The target was a universal stress protein from Actinophytocola. Its site lay across neighbouring helices, an adjoining strand and nearby loops, and mixed nonpolar side chains with acidic and basic ones. The binder was an antibody Fv, numbered sequentially along each chain. All structures and binding effects were computed, and none was tested by experiment.

Target: MPDFEIGKDGLAVIVVGIDGGERARNAAAWATGLARRERARLVLVYVEPITGPAYWSPIGMATAAEAASEFVRELREDAAAYLDASGVRWELVHYRGDPAHGIEAVAEDRRADCIVVGRGGGVPKTLVNEARRPVVVVP

Starting Fv, the first lead: VH: EVHLLESGGNLVQPGGSLRLSCAASGFSISLYDMSWVRQAPGKGLEWVSGVDGGDDDADYADAVKGRFTITRDNSKNTLYLQMNSLRAEDTAIYYCAKLTGFLYGYRLSSWGQGTLVTVSS VL: DIQMTQSPSSLSASVGDRVTITCQASQDISTYLAWYQQKPGKAPELRIYDASRLQTGVPSRFSGSGSGTDFTFTISSLQPEDIATYYCQQTYDKLLTFGPGTKVDIK

Structure prediction before any mutation:
Amino acid sequence: MPDFEIGKDGLAVIVVGIDGGERARNAAAWATGLARRERARLVLVYVEPITGPAYWSPIGMATAAEAASEFVRELREDAAAYLDASGVRWELVHYRGDPAHGIEAVAEDRRADCIVVGRGGGVPKTLVNEARRPVVVVP
Amino acid sequence: EVHLLESGGNLVQPGGSLRLSCAASGFSISLYDMSWVRQAPGKGLEWVSGVDGGDDDADYADAVKGRFTITRDNSKNTLYLQMNSLRAEDTAIYYCAKLTGFLYGYRLSSWGQGTLVTVSS
Amino acid sequence: DIQMTQSPSSLSASVGDRVTITCQASQDISTYLAWYQQKPGKAPELRIYDASRLQTGVPSRFSGSGSGTDFTFTISSLQPEDIATYYCQQTYDKLLTFGPGTKVDIK
């Protein structure tokens, strides 16, 4: 019979999916506040989708990858400016693939206690229906 | 390195149409929120329209809803503002601007120099 | 819509003076606030974001403070090149409303 450790039932790792849009901003704000209150580590996940027309050719793939890498670099710098001052331990993961599966894969690898995502698209429905951990959808 | 260049401003009659362009370089407009902001002669800044990074969801100020349409062409790295049923009060310099940041740090970090639209008989 | 107001609408001050501009939001916007400087005939330029963070390359005489609904923009020692109109802007929601502006002149 597995035993739970007394005092270890709280949140230690929170994954939040981000895509640069406004809905992801609200999810990131909520997740940051939760991480600070729970003294949890925050894992920001940007998933670069690889199914669009840009990925049908080598030139398109290279161009899209360069743009995504530059976006992630800027996002990491801006996140550091805020999060480093807040005392929240954090990292940003750049995942390439399907958004819902990418967020779940990172959450599994980091042993996340919950996943936080913004409302919009099909990603929240997929995560809620298939996730192995709590999912918080932030409007 | 980031550059925004607006064009397409002109003199038009009331009821006319114009399409403004904003050519972007140094970044991909498909990944960032973008905005049009206008300024009537001698007046303040007025946000007109924006499009979300990643999904092209668009928003409009009440004064332009139904008349203006914001779009972007990712292959040309160009933002557009289609303006129909123009009125005298639409006379302004139109700026294109890039939104950047994380959480509380969201801001219009880069602006073009603007293009003048004059709506007059 | 989040309404933004500014005070004063205009001011004149001498070189070296401390200049203070205030901005008020119609609701709590936390620190989702930016300040822009617009010199005559030029495009606006970002000076402050997150209410108090100085944009890279902006002189240290500029500063910002506040949270919630009340915000302050300060020029500690006014210079001739600071003649401009200053705008606050909320970035709390997607309808990125601006304040009406404060025109700053030299006496």

Heavy-chain Tyr32→Ile + Leu103→Phe + Tyr104→Trp was strongly disfavored by the calculation. Originally, Tyr32 lay against target Phe71 and hydrogen-bonded to target Glu74, while Leu103 and Tyr104 both met target Tyr82. Isoleucine could not supply that hydrogen bond, but the design had no reliable pose from which to assign blame.

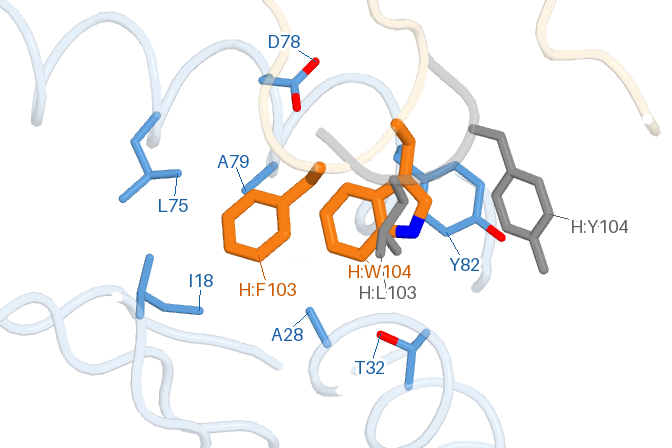
Heavy-chain Leu103→Phe and Tyr104→Trp near target Ala28, Asp78 and Tyr82, with old side chains gray, new ones orange and target residues blue. Here and below, any dashes link polar atoms that lie close in one sampled model; some don't hold up in repeat predictions, and the text doesn't count them.

Heavy-chain Asp55→Gly + Leu103→Pro also brought a large predicted loss. Asp55 had made no lasting contact, whereas Leu103 had rested on target Ala28, Ala29 and Tyr82. Proline may have distorted CDR-H3, although the model could not place this Fv with confidence.

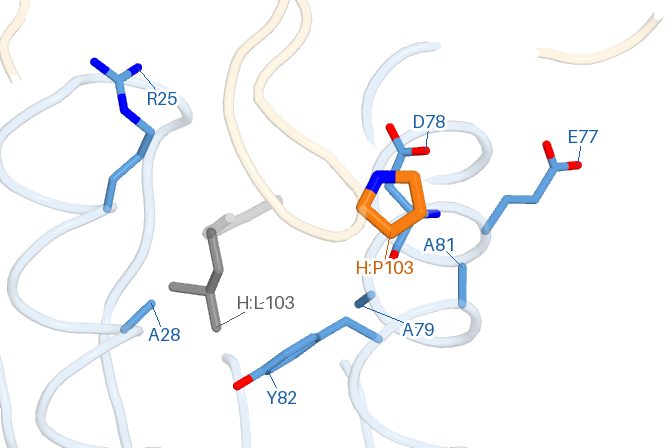
Heavy-chain Leu103→Pro, overlaid on the earlier pose near target Ala28, Asp78 and Tyr82.

With heavy-chain Leu103→Phe alone, the modelled interaction got stronger. The ring kept target Ala28 and Tyr82, left Ala29, and reached Leu44, Asp78, Ala79 and Leu83, while its backbone hydrogen-bonded to Asp78. It probably filled this largely nonpolar pocket better than leucine. The pose shifted, bringing heavy-chain Phe102 onto target Ile18 and breaking the salt bridge from heavy-chain Arg107 to target Asp78. This became the current lead, and suggested that the first design had suffered from its other mutations or their combination.

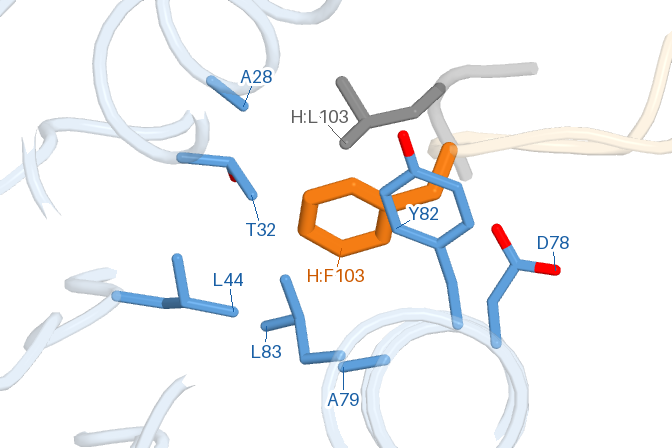
Heavy-chain Leu103→Phe among target Ala28, Leu44, Ala79, Tyr82 and Leu83.

Heavy-chain Asp52→Tyr + Asp55→Tyr + Asp57→Gln badly underperformed the current lead in silico. Asp52 had sat near the like-charged target Glu22, and Asp55 and Asp57 had formed salt bridges with target Arg23. Removing those charges while adding bulky rings to CDR-H2 may have been too disruptive, but no dependable pose emerged.

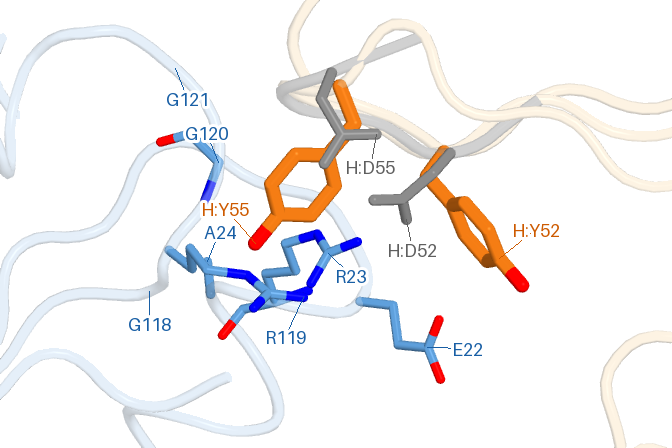
Heavy-chain Asp55→Tyr and Asp52→Tyr, overlaid on the earlier pose near target Glu22, Arg23 and Gly120.

Heavy-chain Asp57→Val by itself was inferior by the score. Valine only grazed target Arg23, and heavy-chain Asp59 now lay near target Glu22. With the rest of the loop unchanged, the lost salt bridge and new repulsion apparently went uncompensated.

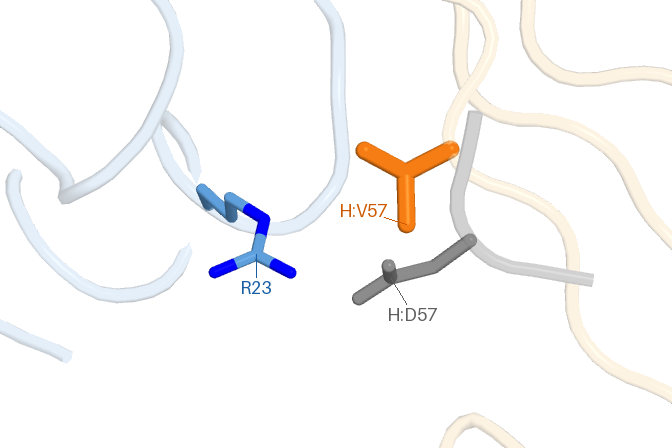
Heavy-chain Asp57→Val beside target Arg23.

Heavy-chain Gly26→Ala + Thr100→Gln gave a predicted gain and became the current lead. Position 26 remained at the fringe of the interface. Threonine had scarcely reached target Glu74, whereas the longer glutamine settled against it. That made Gln100 the likelier contributor, though neither mutation was tested alone.

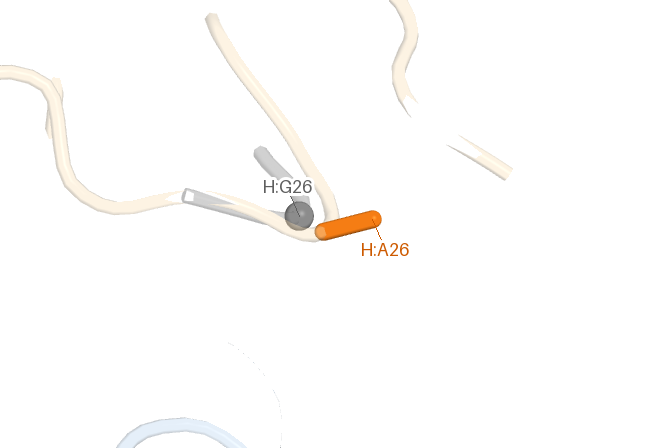
Heavy-chain Gly26→Ala, with no target residue close enough to be drawn.

After heavy-chain Gln100→Leu, the modelled interaction was much weaker. Leucine still lay against target Glu74, and heavy-chain Leu31 moved from target Tyr46 to Ala67. The contacts did little to explain so large a loss, though a polar amide plausibly suited the neighbouring carboxylate better than a hydrocarbon did.

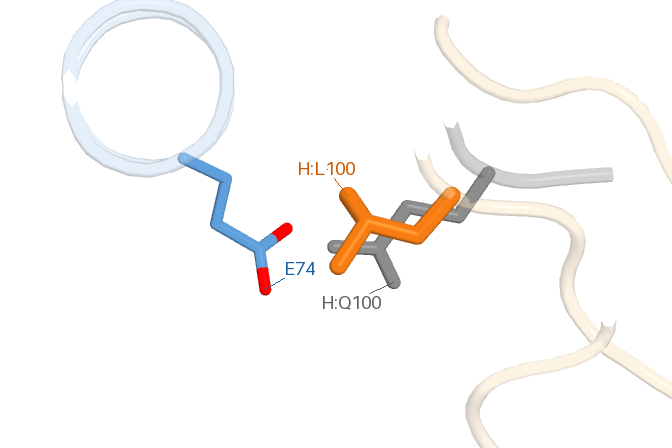
Heavy-chain Gln100→Leu beside target Glu74.

The calculation heavily disfavored heavy-chain Ala26→Gly + Leu99→Gly + Phe103→Leu. Neither glycine held a contact. Leucine retained target Ala28, Tyr82 and Leu83 but lost Leu44, Asp78 and Ala79, and heavy-chain Gln100 slipped off target Glu74. An underfilled pocket was a likely cause, perhaps compounded by a more flexible CDR-H3.

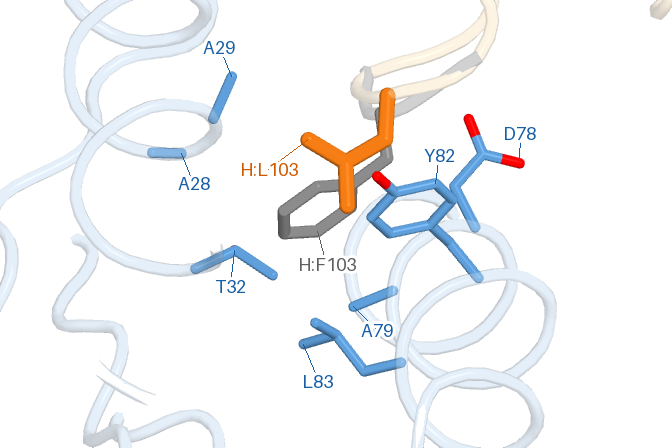
Heavy-chain Phe103→Leu near target Ala28, Tyr82 and Leu83.

Heavy-chain Leu31→Met + Phe103→Leu + Tyr104→Trp was far inferior by the score. Methionine kept target Phe71 but exchanged Tyr46 for Ala68. Leucine withdrew to target Ala28, Ala29 and Thr32, and tryptophan met only target Tyr82, where tyrosine had also covered Asp78 and Ala81. The thinner CDR-H3 packing fitted the loss, without singling out one mutation.

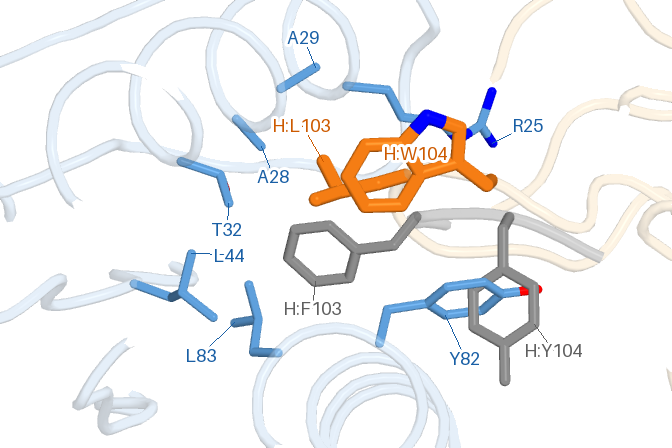
Heavy-chain Phe103→Leu and Tyr104→Trp near target Ala28, Thr32 and Tyr82.

Heavy-chain Ser28→Ala + Asp55→Gly + Asp57→Val outperformed the current lead in silico and replaced it. Position 28 still just brushed target Ala67. The salt bridges to target Arg23 disappeared, but heavy-chain Gly53 formed a backbone-to-backbone hydrogen bond with target Gly20. Heavy-chain Asp52 now rested against target Gly21 and no longer clashed in charge with Glu22. Since Val57 alone had been unfavorable, context mattered: Gly55 may have let CDR-H2 settle closer to the target backbone.

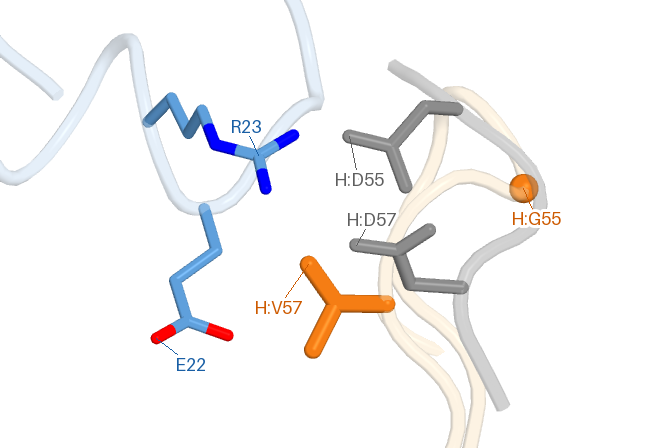
Heavy-chain Asp57→Val and Asp55→Gly near target Glu22 and Arg23.

A large predicted loss followed heavy-chain Leu31→Val + Phe103→Leu + light-chain Lys94→Arg. The shorter valine lost target Tyr46, and leucine again fell short of target Leu44 and Leu83. Arginine preserved the salt bridge to target Glu22 but brought its charge near target Arg25. Any of these could have contributed, though every return to Leu103 had accompanied a steep decline.

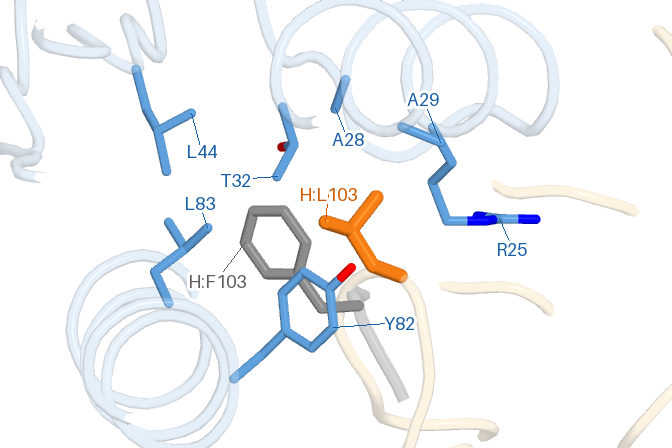
Heavy-chain Phe103→Leu near target Ala28, Ala29 and Tyr82.

Heavy-chain Gly54→Asn + Tyr104→Arg left the modelled interaction essentially unchanged. Glycine had skimmed target Gly21, whereas asparagine hydrogen-bonded to target Asp19. Arginine kept target Tyr82 but gave up Asp78 and Ala81. The effects could have cancelled or both been small, and the current lead stayed.

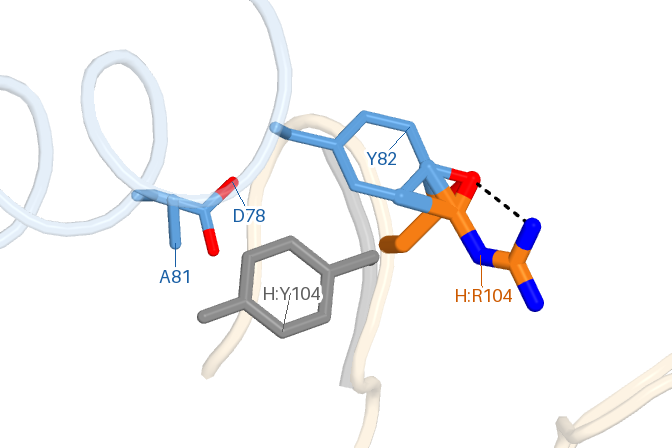
Heavy-chain Tyr104→Arg beside target Asp78, Ala81 and Tyr82.

Heavy-chain Gln100→Lys underperformed by a wide margin in silico. Lysine left target Glu74 for a salt bridge with Glu77, and heavy-chain Arg107 regained its bridge to target Asp78. These added pairings did not explain the loss. Exposed salt bridges often contribute little, and glutamine's fit against Glu74 may have been worth more.

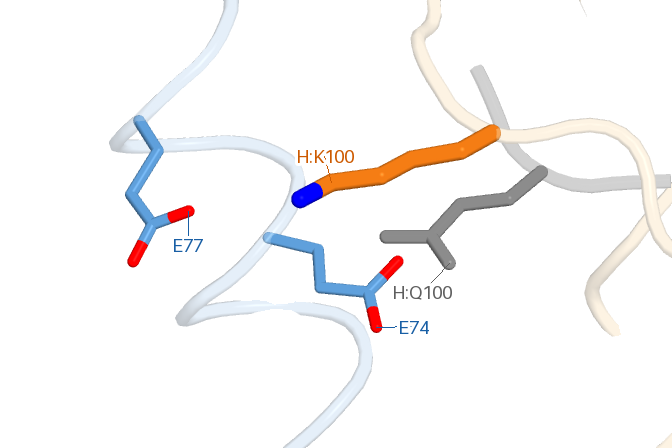
Heavy-chain Gln100→Lys near target Glu74 and Glu77.

Heavy-chain Ala26→Gly + Gly54→Asn was about level with the current lead by the score. Position 26 had no persistent contact either way. Asn54 again hydrogen-bonded to target Asp19, but heavy-chain Asp33 lay near target Glu22, possibly offsetting any benefit. Neither mutation was kept.

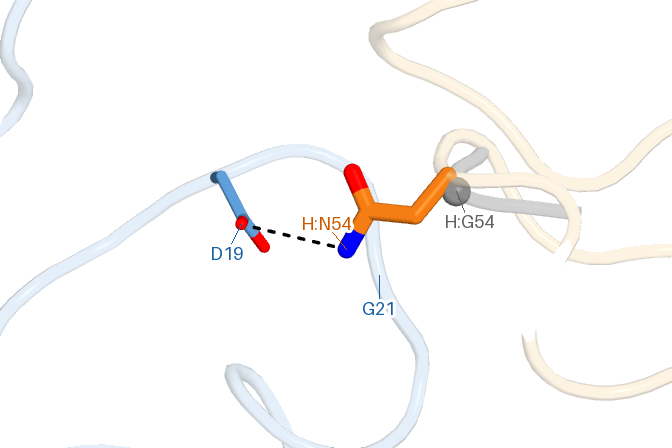
Heavy-chain Gly54→Asn near target Asp19 and Gly21.

Heavy-chain Asp52→Asn made the modelled interaction far weaker. Aspartate had nestled against target Gly21 and Glu22 and hydrogen-bonded to the Glu22 backbone. Asparagine made only glancing contact, and the bond between heavy-chain Gly53 and target Gly20 also vanished. The carboxylate, a stronger acceptor than the similarly sized amide, probably anchored this loop.

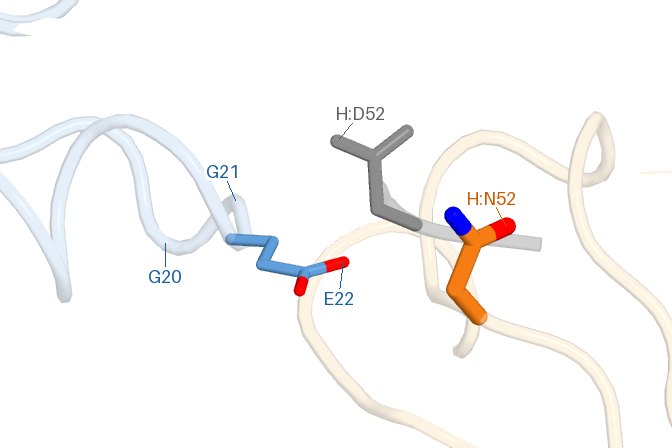
Heavy-chain Asp52→Asn near target Gly20, Gly21 and Glu22.

The calculation neither favored nor disfavored heavy-chain Gly54→Asn + Tyr104→Arg + Gly105→Ser. Asn54 bonded to target Asp19 once more, Arg104 held none of the tyrosine's contacts, and position 105 stayed clear of the target. Tyr104's packing thus seemed dispensable, at least alongside Asn54. The current lead was retained.

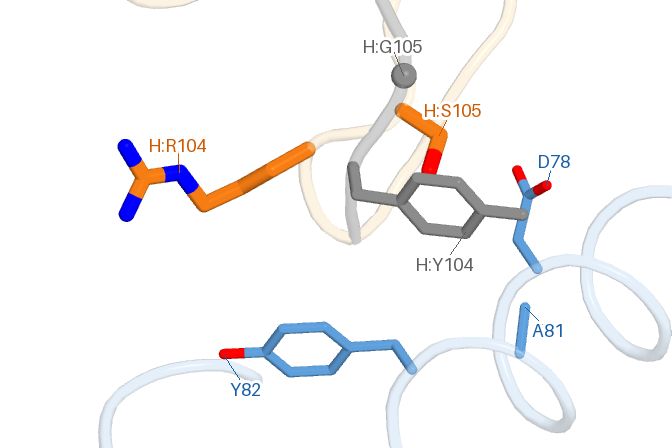
Heavy-chain Tyr104→Arg and Gly105→Ser near target Asp78, Ala81 and Tyr82.

The best design overall carried heavy-chain Gly26→Ala + Ser28→Ala + Asp55→Gly + Asp57→Val + Thr100→Gln + Leu103→Phe. It was far superior to the start by the score, with a confidently modelled interface.

Final Fv: VH: EVHLLESGGNLVQPGGSLRLSCAASAFAISLYDMSWVRQAPGKGLEWVSGVDGGGDVADYADAVKGRFTITRDNSKNTLYLQMNSLRAEDTAIYYCAKLQGFFYGYRLSSWGQGTLVTVSS VL: DIQMTQSPSSLSASVGDRVTITCQASQDISTYLAWYQQKPGKAPELRIYDASRLQTGVPSRFSGSGSGTDFTFTISSLQPEDIATYYCQQTYDKLLTFGPGTKVDIK

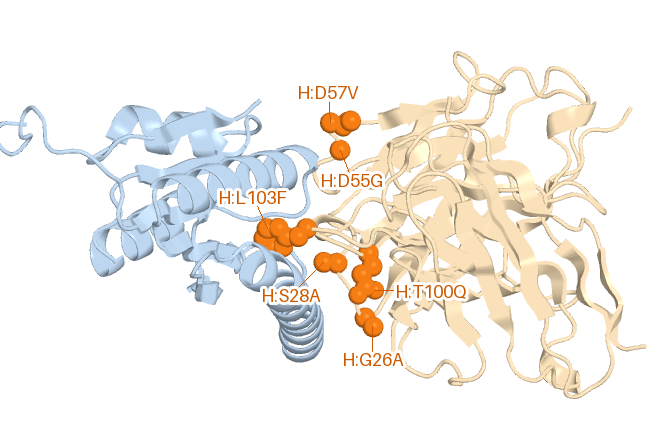
The final complex, with the target pale blue, the binder pale orange and side chains that differ from the start as orange spheres.

Above all, the predictions favored phenylalanine at heavy-chain 103, filling the pocket of target Ala28, Leu44, Ala79, Tyr82 and Leu83. They also favored neutral, polar glutamine at heavy-chain 100 against target Glu74, and aspartate at heavy-chain 52 against the target Gly21–Glu22 backbone. The salt bridges to target Arg23 were expendable when heavy-chain Gly55 and Val57 came together with Ala28.

Supporting contacts, never varied in isolation, came from heavy-chain Phe102 on target Ile18 and Leu75, heavy-chain Leu31 and Tyr32 around target Phe71, and salt bridges from heavy-chain Asp33 to target Arg25 and light-chain Lys94 to target Glu22. Heavy-chain 26, 54, 104 and 105 appeared more tolerant in the combinations tried.

The predictions argued against a smaller residue at heavy-chain 103, leucine or lysine at 100, loss of the carboxylate at 52, and Val57 on its own. Extra salt bridges or hydrogen bonds did not by themselves ensure a predicted gain, and the favored designs combined a filled pocket with well-placed polar groups.